Target, a YkgJ family cysteine cluster protein from Desulfovibrio vulgaris: MDMPHSTTHDASPAPCQRCGMAGATCCTIDPTDASLCFPVSRSEWERIVDHCDKRGGFATEPNTRPFVDNLIRLFPGEAREIERLFPPHGFHLRLAVDAKGNCAFLGPEGCTLPREVRPWYCLVFPFWLQGGRIAIFTPSGCVAVREGRTVPGCLALMNFTARDVRRLAGRLRLAWGLPPLDENGETL

Starting design, a 66-residue minibinder: SKITVTYEVFPISYDPKTGDSDMYVEFIFKDDDDPNEDNDPIIVLKLRYNKFTGRLVILKIYHLKN

Modelled complex:
């Protein structure tokens, strides 16, 4: 008979816990190319700092052309807004990584942050919205994508609904000062 | 039971010259008697608060579809 667990609200989805134990997670970046690392907004930084009672775990990164171009690809039709948010000669915040490229908040069973504290990008991964449709990233080694195979399969495996993905993506937009989108991916 | 309102604030900017703080606030109106969360209306306000005058202005209202 199991004793009361720590709350499931604090834990990663089961496939992400297995992925974290194997060391092949979406929380790992190529340490030679930080341009693909999604930026952390001020509100996300504040939540994490408030929770951790410390300011560590972050890095400042220049707004390189490859970085901005990757973000424009993720926000099609909003290039002007992305350019304004990330001006050349400016900087953005990202999660810090160790020499192997592992996120500062990655533990042996996945992310050590409670879910309500995690950056919105981390919560919505591997999902994204393209023209109002739910898509999935296909990173090497993601257990959820490998086992789920399709968008509906990944949703079921992560215990997400389509509405959960849309709400997380919407909040990600609001955290960056971008207006809400309608169900077709157009500005309201 | 009644409607439970939850909200989250998303700061956008602060202009120290004008004293304006812009933000989004997301409201979710949960009907405690209807477990289907797909029916919960979501409203987002874009707000401007001026620290020098104390004025709060609603810049835009968004009615999100569930």
């Amino acid at each position: 008979m199991d004793m009361p667990h720590s709350t499931t609200h604090d834990a990663s989805p089961a496939p992400c816990q297995r992925c974290g134990m194997a060391g092949a997670t979406c929380c790992t970046i190529d340490p030679t190319d930080a341009s693909l690392c999604f930026p952390v907004s001020r509100s996300e930084w504040e939540r994490i700092v408030d929770h951790c009672d410390k300011r560590g775990g972050f890095a400042t990164e220049p707004n390189t052309r490859p970085f901005v171009d990757n973000l424009i690809r993720l926000f099609p039709g909003e290039a002007r807004e992305i350019e304004r948010l990330f001006p050349p000669h400016g900087f953005h915040l990202r999660l810090a990584v160790d020499a192997k490229g592992n996120c500062a908040f990655l533990g042996p069973e996945g992310c050590t942050l409670p879910r309500e504290v995690r950056p919105w990008y981390c919560l919505v991964f591997p999902f994204w919205l393209q023209g109002g449709r739910i898509a999935i990233f296909t990173p090497s080694g993601c257990v959820a994508v490998r086992e789920g195979r399709t968008v509906p399969g990944c949703l079921a495996l992560m215990n997400f609904t389509a509405r959960d993905v849309r709400r997380l993506a919407g909040r990600l937009r609001l955290a960056w000062g971008l207006p809400p989108l309608d169900e077709n991916g157009e500005t309201l | 039971s009644k409607i439970t309102v939850t909200y989250e604030v998303f700061p956008i900017s602060y202009d120290p010259k004008t004293g304006d703080s812009d933000m989004y606030v997301e409201f979710i109106f949960k009907d405690d008697d209807d477990p289907n969360e797909d029916n919960d209306p979501i409203i987002v306000l874009k707000l401007r608060y001026n620290k020098f005058t104390g004025r709060l202005v609603i810049l835009k209202i968004y009615h999100l579809k569930n």

The site on the target combines the helical residues S43, R47, W120, R163, D164, R166, R167, R171, L174 and A175 with the loop residues G177, L178, P179, P180, E183 and L188. It is rich in arginine on one side and largely nonpolar from L174 to P180. The binder meets it with four strands and adjoining loops. All structures and effects described here come from computation, and none has been checked by experiment.

Substitutions always refer to the binder. Each trial is compared with the baseline, the best design up to that point.

## Trial 1: E26L, L64V

With E26L and L64V, predicted binding is improved. On binder strand 2, E26 forms a salt bridge with target R171, whereas L26 rests against that arginine, whose long side chain offers some nonpolar surface. Binder E8 now pairs with R171 in place of target R47, so the charge still has a partner. On strand 4, V64 keeps the contact that L64 makes with target P180. In the binder's loops, E37 gains a salt bridge to target R163 and N66 a hydrogen bond to target R167. The individual contributions cannot be separated, and both substitutions enter the baseline.

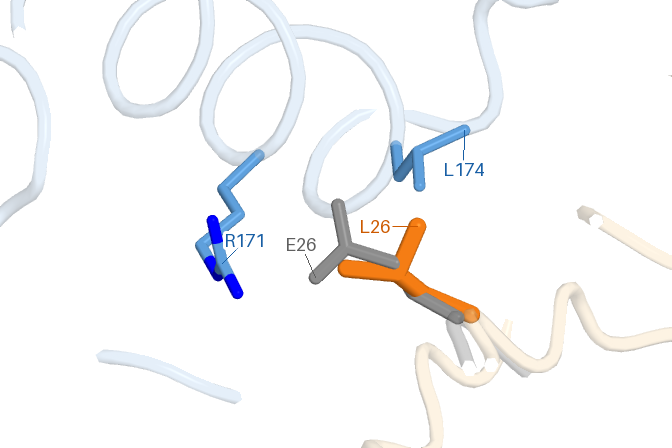
E26L beside target R171 and L174, with the old side chain in gray, the new one in orange and target residues in blue. These views use one predicted model apiece and draw its polar contacts as dashes; the discussion ignores those that don't recur across predictions.

## Trial 2: I12L, Y24W, E37P

The variant carrying I12L, Y24W and E37P underperforms in silico by a wide margin and is discarded. Binder L12, like I12, lies against target G177. W24 retains the tyrosine's contacts with target L174, G177 and L178 and extends to P179 and P180. In the loop, P37 gives up the glutamate's salt bridges to target R163 and R167, and binder K60 loses its hydrogen bond to the backbone of target L188. The bulky indole or the rigid proline may disturb the fit, but wider coverage of the nonpolar patch is evidently not enough here.

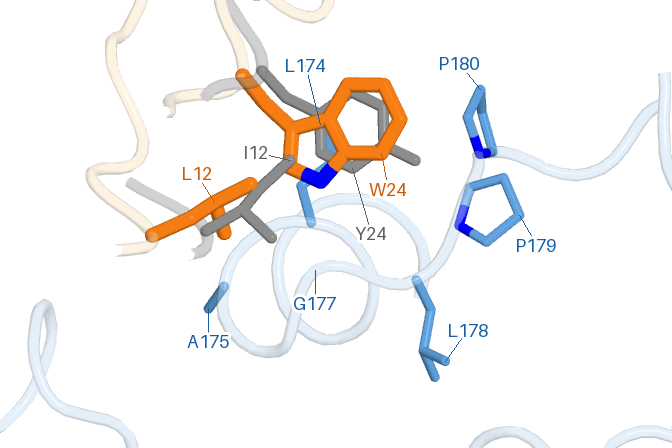
Y24W and I12L, shown with target L174, A175 and G177 through P180.

## Trial 3: E8K, F10Y, V44I

Combining E8K, F10Y and V44I reduces predicted binding, and the baseline stands. On binder strand 1, K8 finds no lasting partner where E8 pairs with target R171, as might be expected of a positive charge near arginines. Y10 keeps the phenylalanine's contacts with target L174 and A175 but not with R171. On strand 3, I44 touches target L174 and P180 just as V44 does. The binder also moves on the site, and its E37 and D38 lose their salt bridges to target R163.

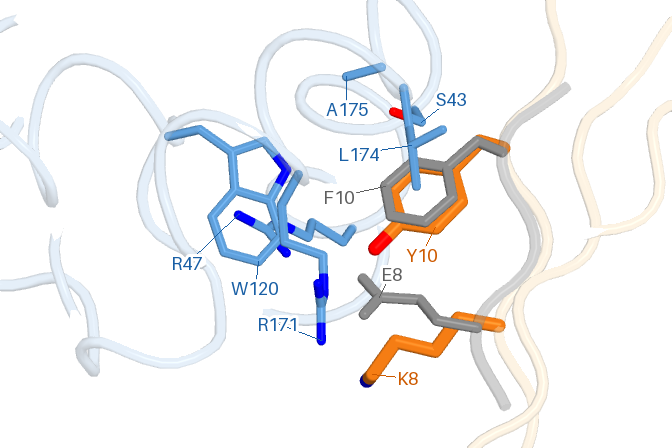
F10Y and E8K among target S43, R47, W120, R171, L174 and A175.

## Trial 4: S21A, M23F, Y24F

With S21A, M23F and Y24F on strand 2, the design outperforms the baseline in silico. Binder positions 21 and 23 have no persistent contact with the target before or after. F24 covers target L174, G177 and L178 as the tyrosine does, suggesting that the hydroxyl is dispensable on this nonpolar surface. Binder E8 recovers its salt bridge to target R47 while keeping R171. The gain could reflect a better matched ring or an indirect effect on the binder's sheet. All three substitutions are carried forward.

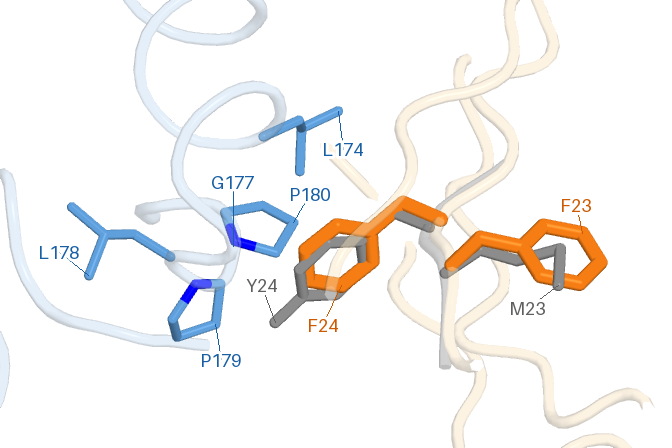
Y24F and M23F, with target L174, G177, L178, P179 and P180.

## Trial 5: E8L, F24L, L26M

Predicted binding falls sharply with E8L, F24L and L26M, none of which is kept. The variant cannot be placed reliably on the target, so its contacts are unknown. In the baseline, binder E8 bridges target R47 and R171 and touches W120, F24 covers the patch around L174, and L26 leans on R171. Removing a carboxylate and an aromatic ring together plausibly weakens both the charged and the nonpolar parts of the interface.

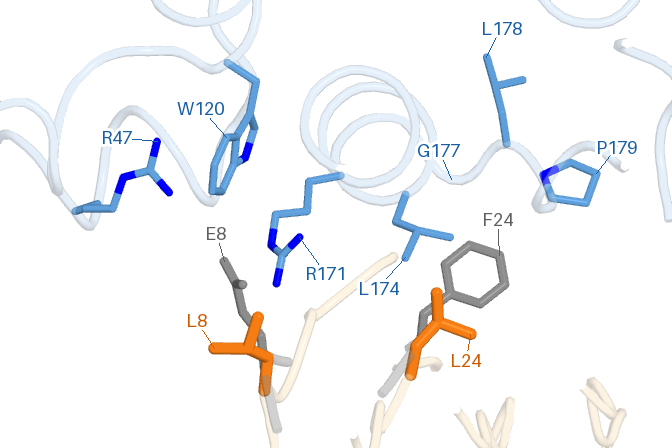
E8L and F24L laid onto the earlier design's pose, near target R47, W120, R171, L174 and G177 through P179.

## Trial 6: F10L, L26N

F10L together with L26N strongly reduces predicted binding, and the pair is dropped. Binder F10 spans target R171, L174 and A175, whereas the smaller L10 reaches only L174. The polar N26 likewise touches L174 instead of R171. The binder settles differently, and its E8 loses target R47 and W120. These two positions may jointly shield the nonpolar part of R171, which neither replacement does.

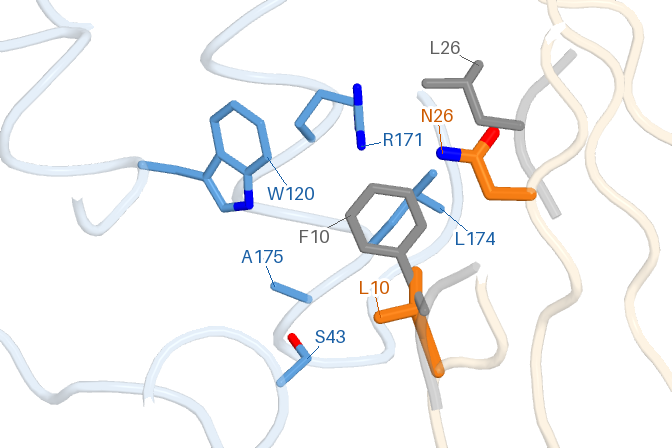
F10L and L26N, with target S43, W120, R171, L174 and A175.

## Trial 7: E8I, F10M

A design with E8I and F10M falls far short of the baseline in silico and is set aside. Binder I8 cannot form the glutamate's salt bridges and only grazes target R171. M10 touches target W120, R171 and L174 but leaves A175. As the binder repositions, its F24 separates from target L178 and its E37 from R163. A flexible methionine may locate the strand less well than a flat ring, although the lost charge could also account for the result.

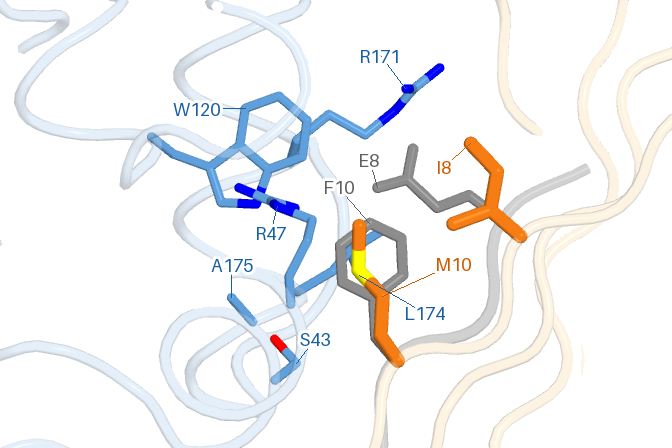
F10M and E8I in the context of target S43, R47, W120, R171, L174 and A175.

## Trial 8: F10H, K65H

With F10H and K65H, predicted binding is greatly reduced, so the baseline is retained. Binder position 65, in a loop, has only marginal contact with target E183 as either residue. H10 stays against target R171 and L174 but loses A175. The binding orientation changes, separating binder E8 from target R47 and W120, and binder F24 from L178. Position 10 is the likelier cause, since histidine offers a smaller, more polar ring to a mostly nonpolar surface.

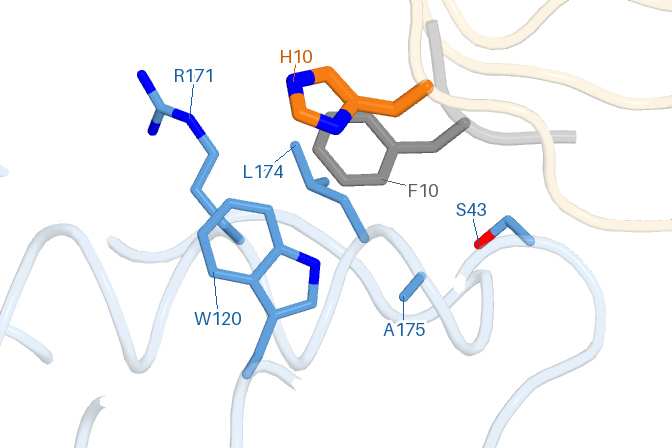
F10H next to target S43, W120, R171, L174 and A175.

## Trial 9: E8D, F24S

The E8D and F24S variant underperforms severely in silico and is not adopted. No dependable model of its complex emerges. Aspartate preserves the charge of binder E8 but is one methylene shorter, perhaps too short to span target R47 and R171. Serine removes the ring that covers target L174, G177 and L178. Either change could be responsible.

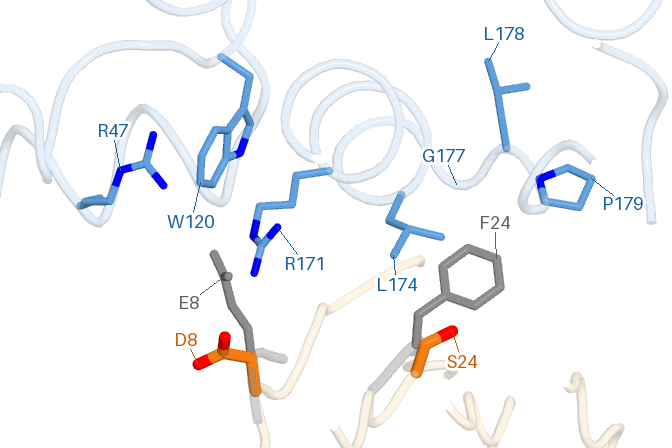
E8D and F24S superimposed on the earlier design's pose, with target R47, W120, R171, L174 and G177 through P179.

## Trial 10: F10Y, E37F, D38W

Introducing F10Y, E37F and D38W lowers predicted binding, and the baseline is left as it is. Binder Y10 retains target R171, L174 and A175 this time, although binder E8 loses R47 and W120. In the loop, E37 forms salt bridges with target R163 and R167, and D38 with R163. F37 makes no consistent contact and W38 merely brushes R167, so these aromatics do not appear to engage the arginines in place of the acids. Both Y10 variants lose less ground than those with leucine, methionine or histidine, hinting that a full-sized aromatic ring matters.

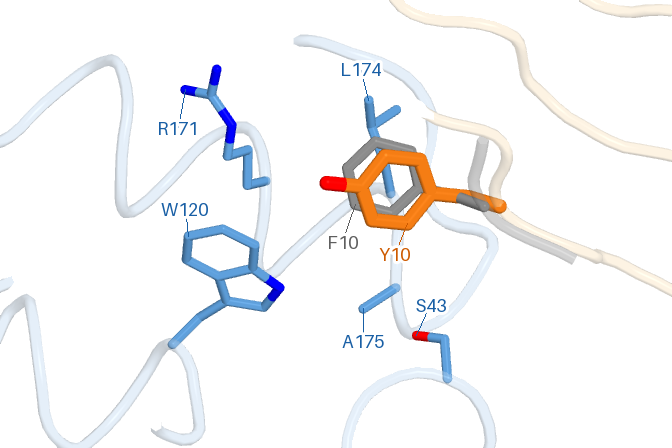
F10Y alongside target S43, W120, R171, L174 and A175.

## Trial 11: E8D, P11N, Y62I

E8D, P11N and Y62I together cause a large drop in predicted binding and are rejected. The variant's placement is too uncertain to assign contacts. Besides shortening binder E8, it replaces P11, which lies at the fringe of target S43 and A175, and removes the strand 4 ring that rests on target P179, P180 and L188. Aromatic faces often stack well on prolines, and isoleucine has no such face. Both D8 variants fare poorly, but neither isolates that substitution.

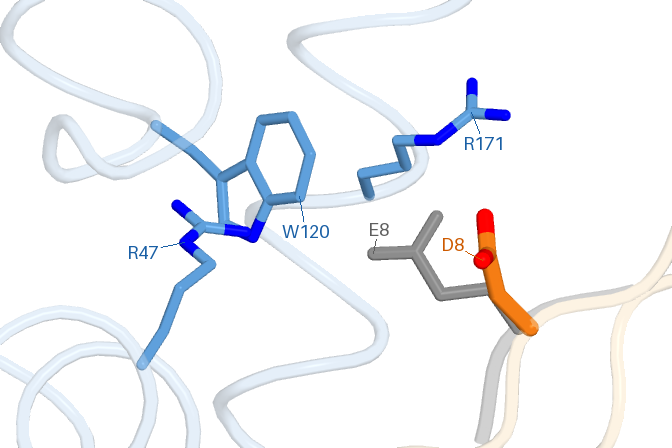
E8D overlaid on the earlier design's pose, with target R47, W120 and R171.

## Trial 12: Y14F, P41I

Y14F and P41I improve predicted binding, and both join the baseline. Neither binder position, on strands 1 and 3 respectively, holds a contact with the target before or after. Nearby, binder D40 gains a salt bridge to target R167, while binder E37 comes close to the similarly charged target D164. Isoleucine suits a strand better than proline and may help position D40, but direct contacts do not explain the gain.

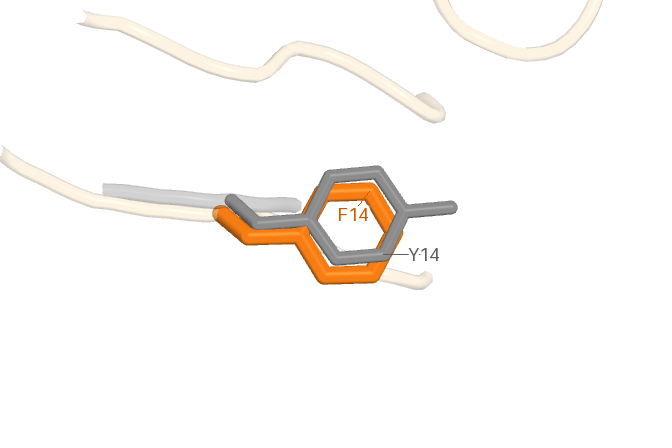
Y14F, with no target residue close enough to be drawn.

## Trial 13: F10M, E37D, H63Y

With F10M, E37D and H63Y, the design performs far below the baseline in silico and is not retained. Binder M10 touches target L174 and A175 but not R171. The shorter D37 loses the salt bridges to target R163 and R167, and binder position 63 stays peripheral to target L188. Binder F24, D40 and V44 also lose their contacts with target L178, R167 and P180, respectively. As in trial 7, methionine at position 10 accompanies a loosening that extends well beyond that residue.

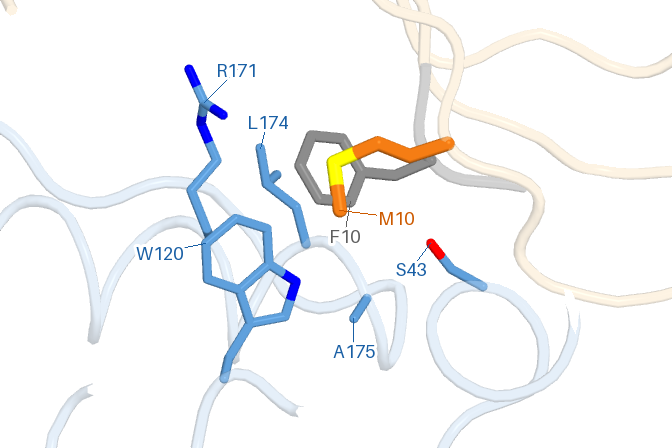
F10M with target S43, W120, R171, L174 and A175.

## Trial 14: F10H, I42L, Y62T

Predicted binding is much reduced by F10H, I42L and Y62T, which are discarded. The model yields no trustworthy arrangement of the complex. Binder I42 only skims target R167, whereas F10 sits on target R171, L174 and A175, and Y62 on P179, P180 and L188. Exchanging both rings for smaller, polar side chains is the more plausible source of the loss.

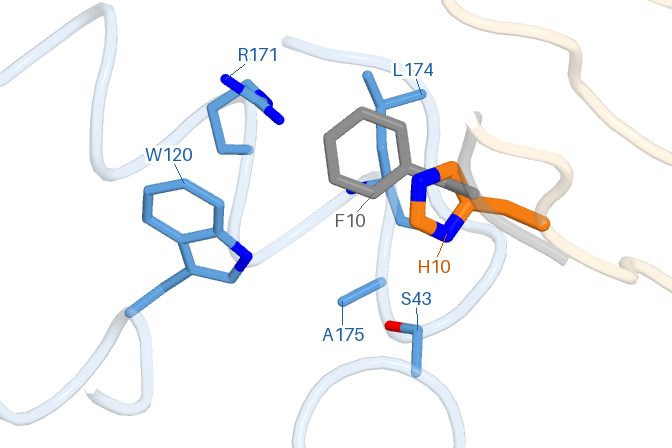
F10H, drawn with target S43, W120, R171, L174 and A175.

## Trial 15: E8I, L26F

The pair E8I and L26F underperforms heavily in silico, leaving the baseline in place. Again, no binding mode is predicted with confidence. Both binder positions adjoin target R171 in the baseline. Isoleucine removes the charge partner of R171 and R47, and phenylalanine may crowd the space that L26 occupies.

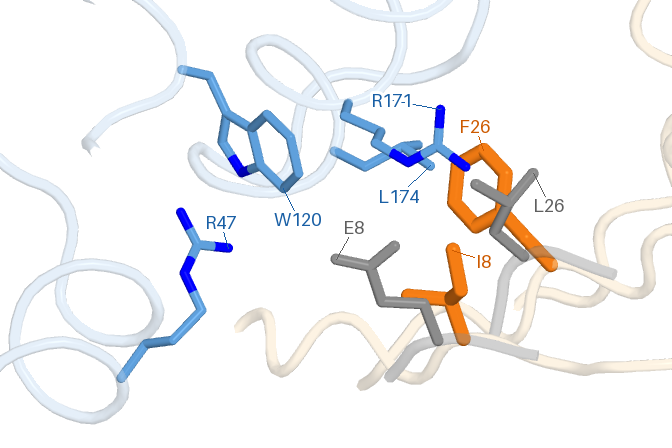
E8I and L26F placed on the earlier design's pose, near target R47, W120, R171 and L174.

## Trial 16: E37L, D38E

With E37L and D38E, predicted binding is essentially unchanged, and the baseline is kept. Binder L37 makes only glancing contact with target R163 and R167, and E38 with R163, so the salt bridges from both positions disappear. So does the close approach of binder E37 to target D164. Binder N36 gains a backbone-mediated hydrogen bond with R163, and D40 rests against R167. These changes may offset one another. The salt bridges from positions 37 and 38 thus appear dispensable, and their loss alone is unlikely to explain trials 2, 10 and 13.

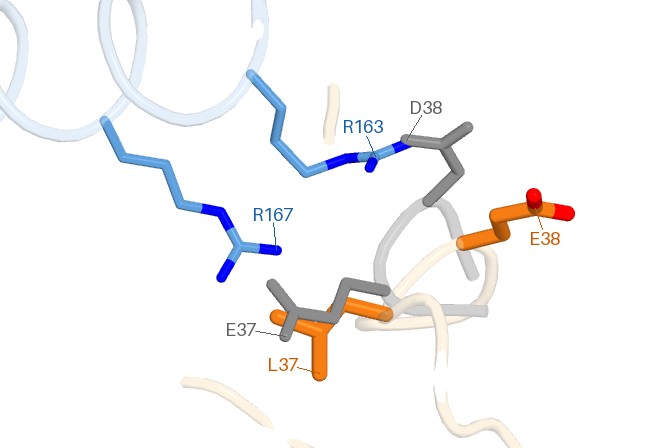
E37L and D38E beside target R163 and R167.

## Final design and site preferences

The best design is the baseline established in trial 12: SKITVTYEVFPISFDPKTGDADFFVLFIFKDDDDPNEDNDIIIVLKLRYNKFTGRLVILKIYHVKN

It carries Y14F, S21A, M23F, Y24F, E26L, P41I and L64V, far outperforms the starting design in silico, and has a confidently predicted interface.

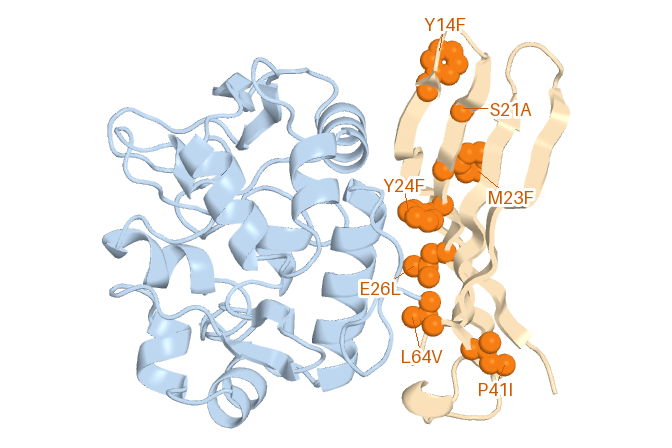
The whole final complex, with the target in pale blue, the binder in pale orange and side chains that differ from the start as orange spheres.

The predictions favor a binder that pairs with the target's arginines while covering the adjacent nonpolar surface, although the positional preferences are inferred from combined substitutions. At binder position 8 they favor glutamate, reaching target R47 and R171. Every variant with another residue there underperforms, including those with aspartate, so length seems to matter as well as charge. At position 10 they favor phenylalanine against target R171, L174 and A175, with leucine beside it at position 26.

Along the target's nonpolar stretch, the favored binder residues are F24 over L174, G177 and L178, and Y62 over P179, P180 and L188. Aliphatic I12, V44 and V64 fill in around them, and K60 hydrogen bonds to the backbone of target L188. Acidic binder residues 37, 38 and 40 complement target R163 and R167, but positions 37 and 38 allow some variation. Strand positions without target contacts may also help, as the variants with A21, F23, F14 and I41 suggest.

The predictions argue against replacing E8, against smaller or more polar residues at positions 10, 24 and 62, and against assuming that larger aromatics will help, since the variants with W24, F26, or F37 and W38 all underperform in silico.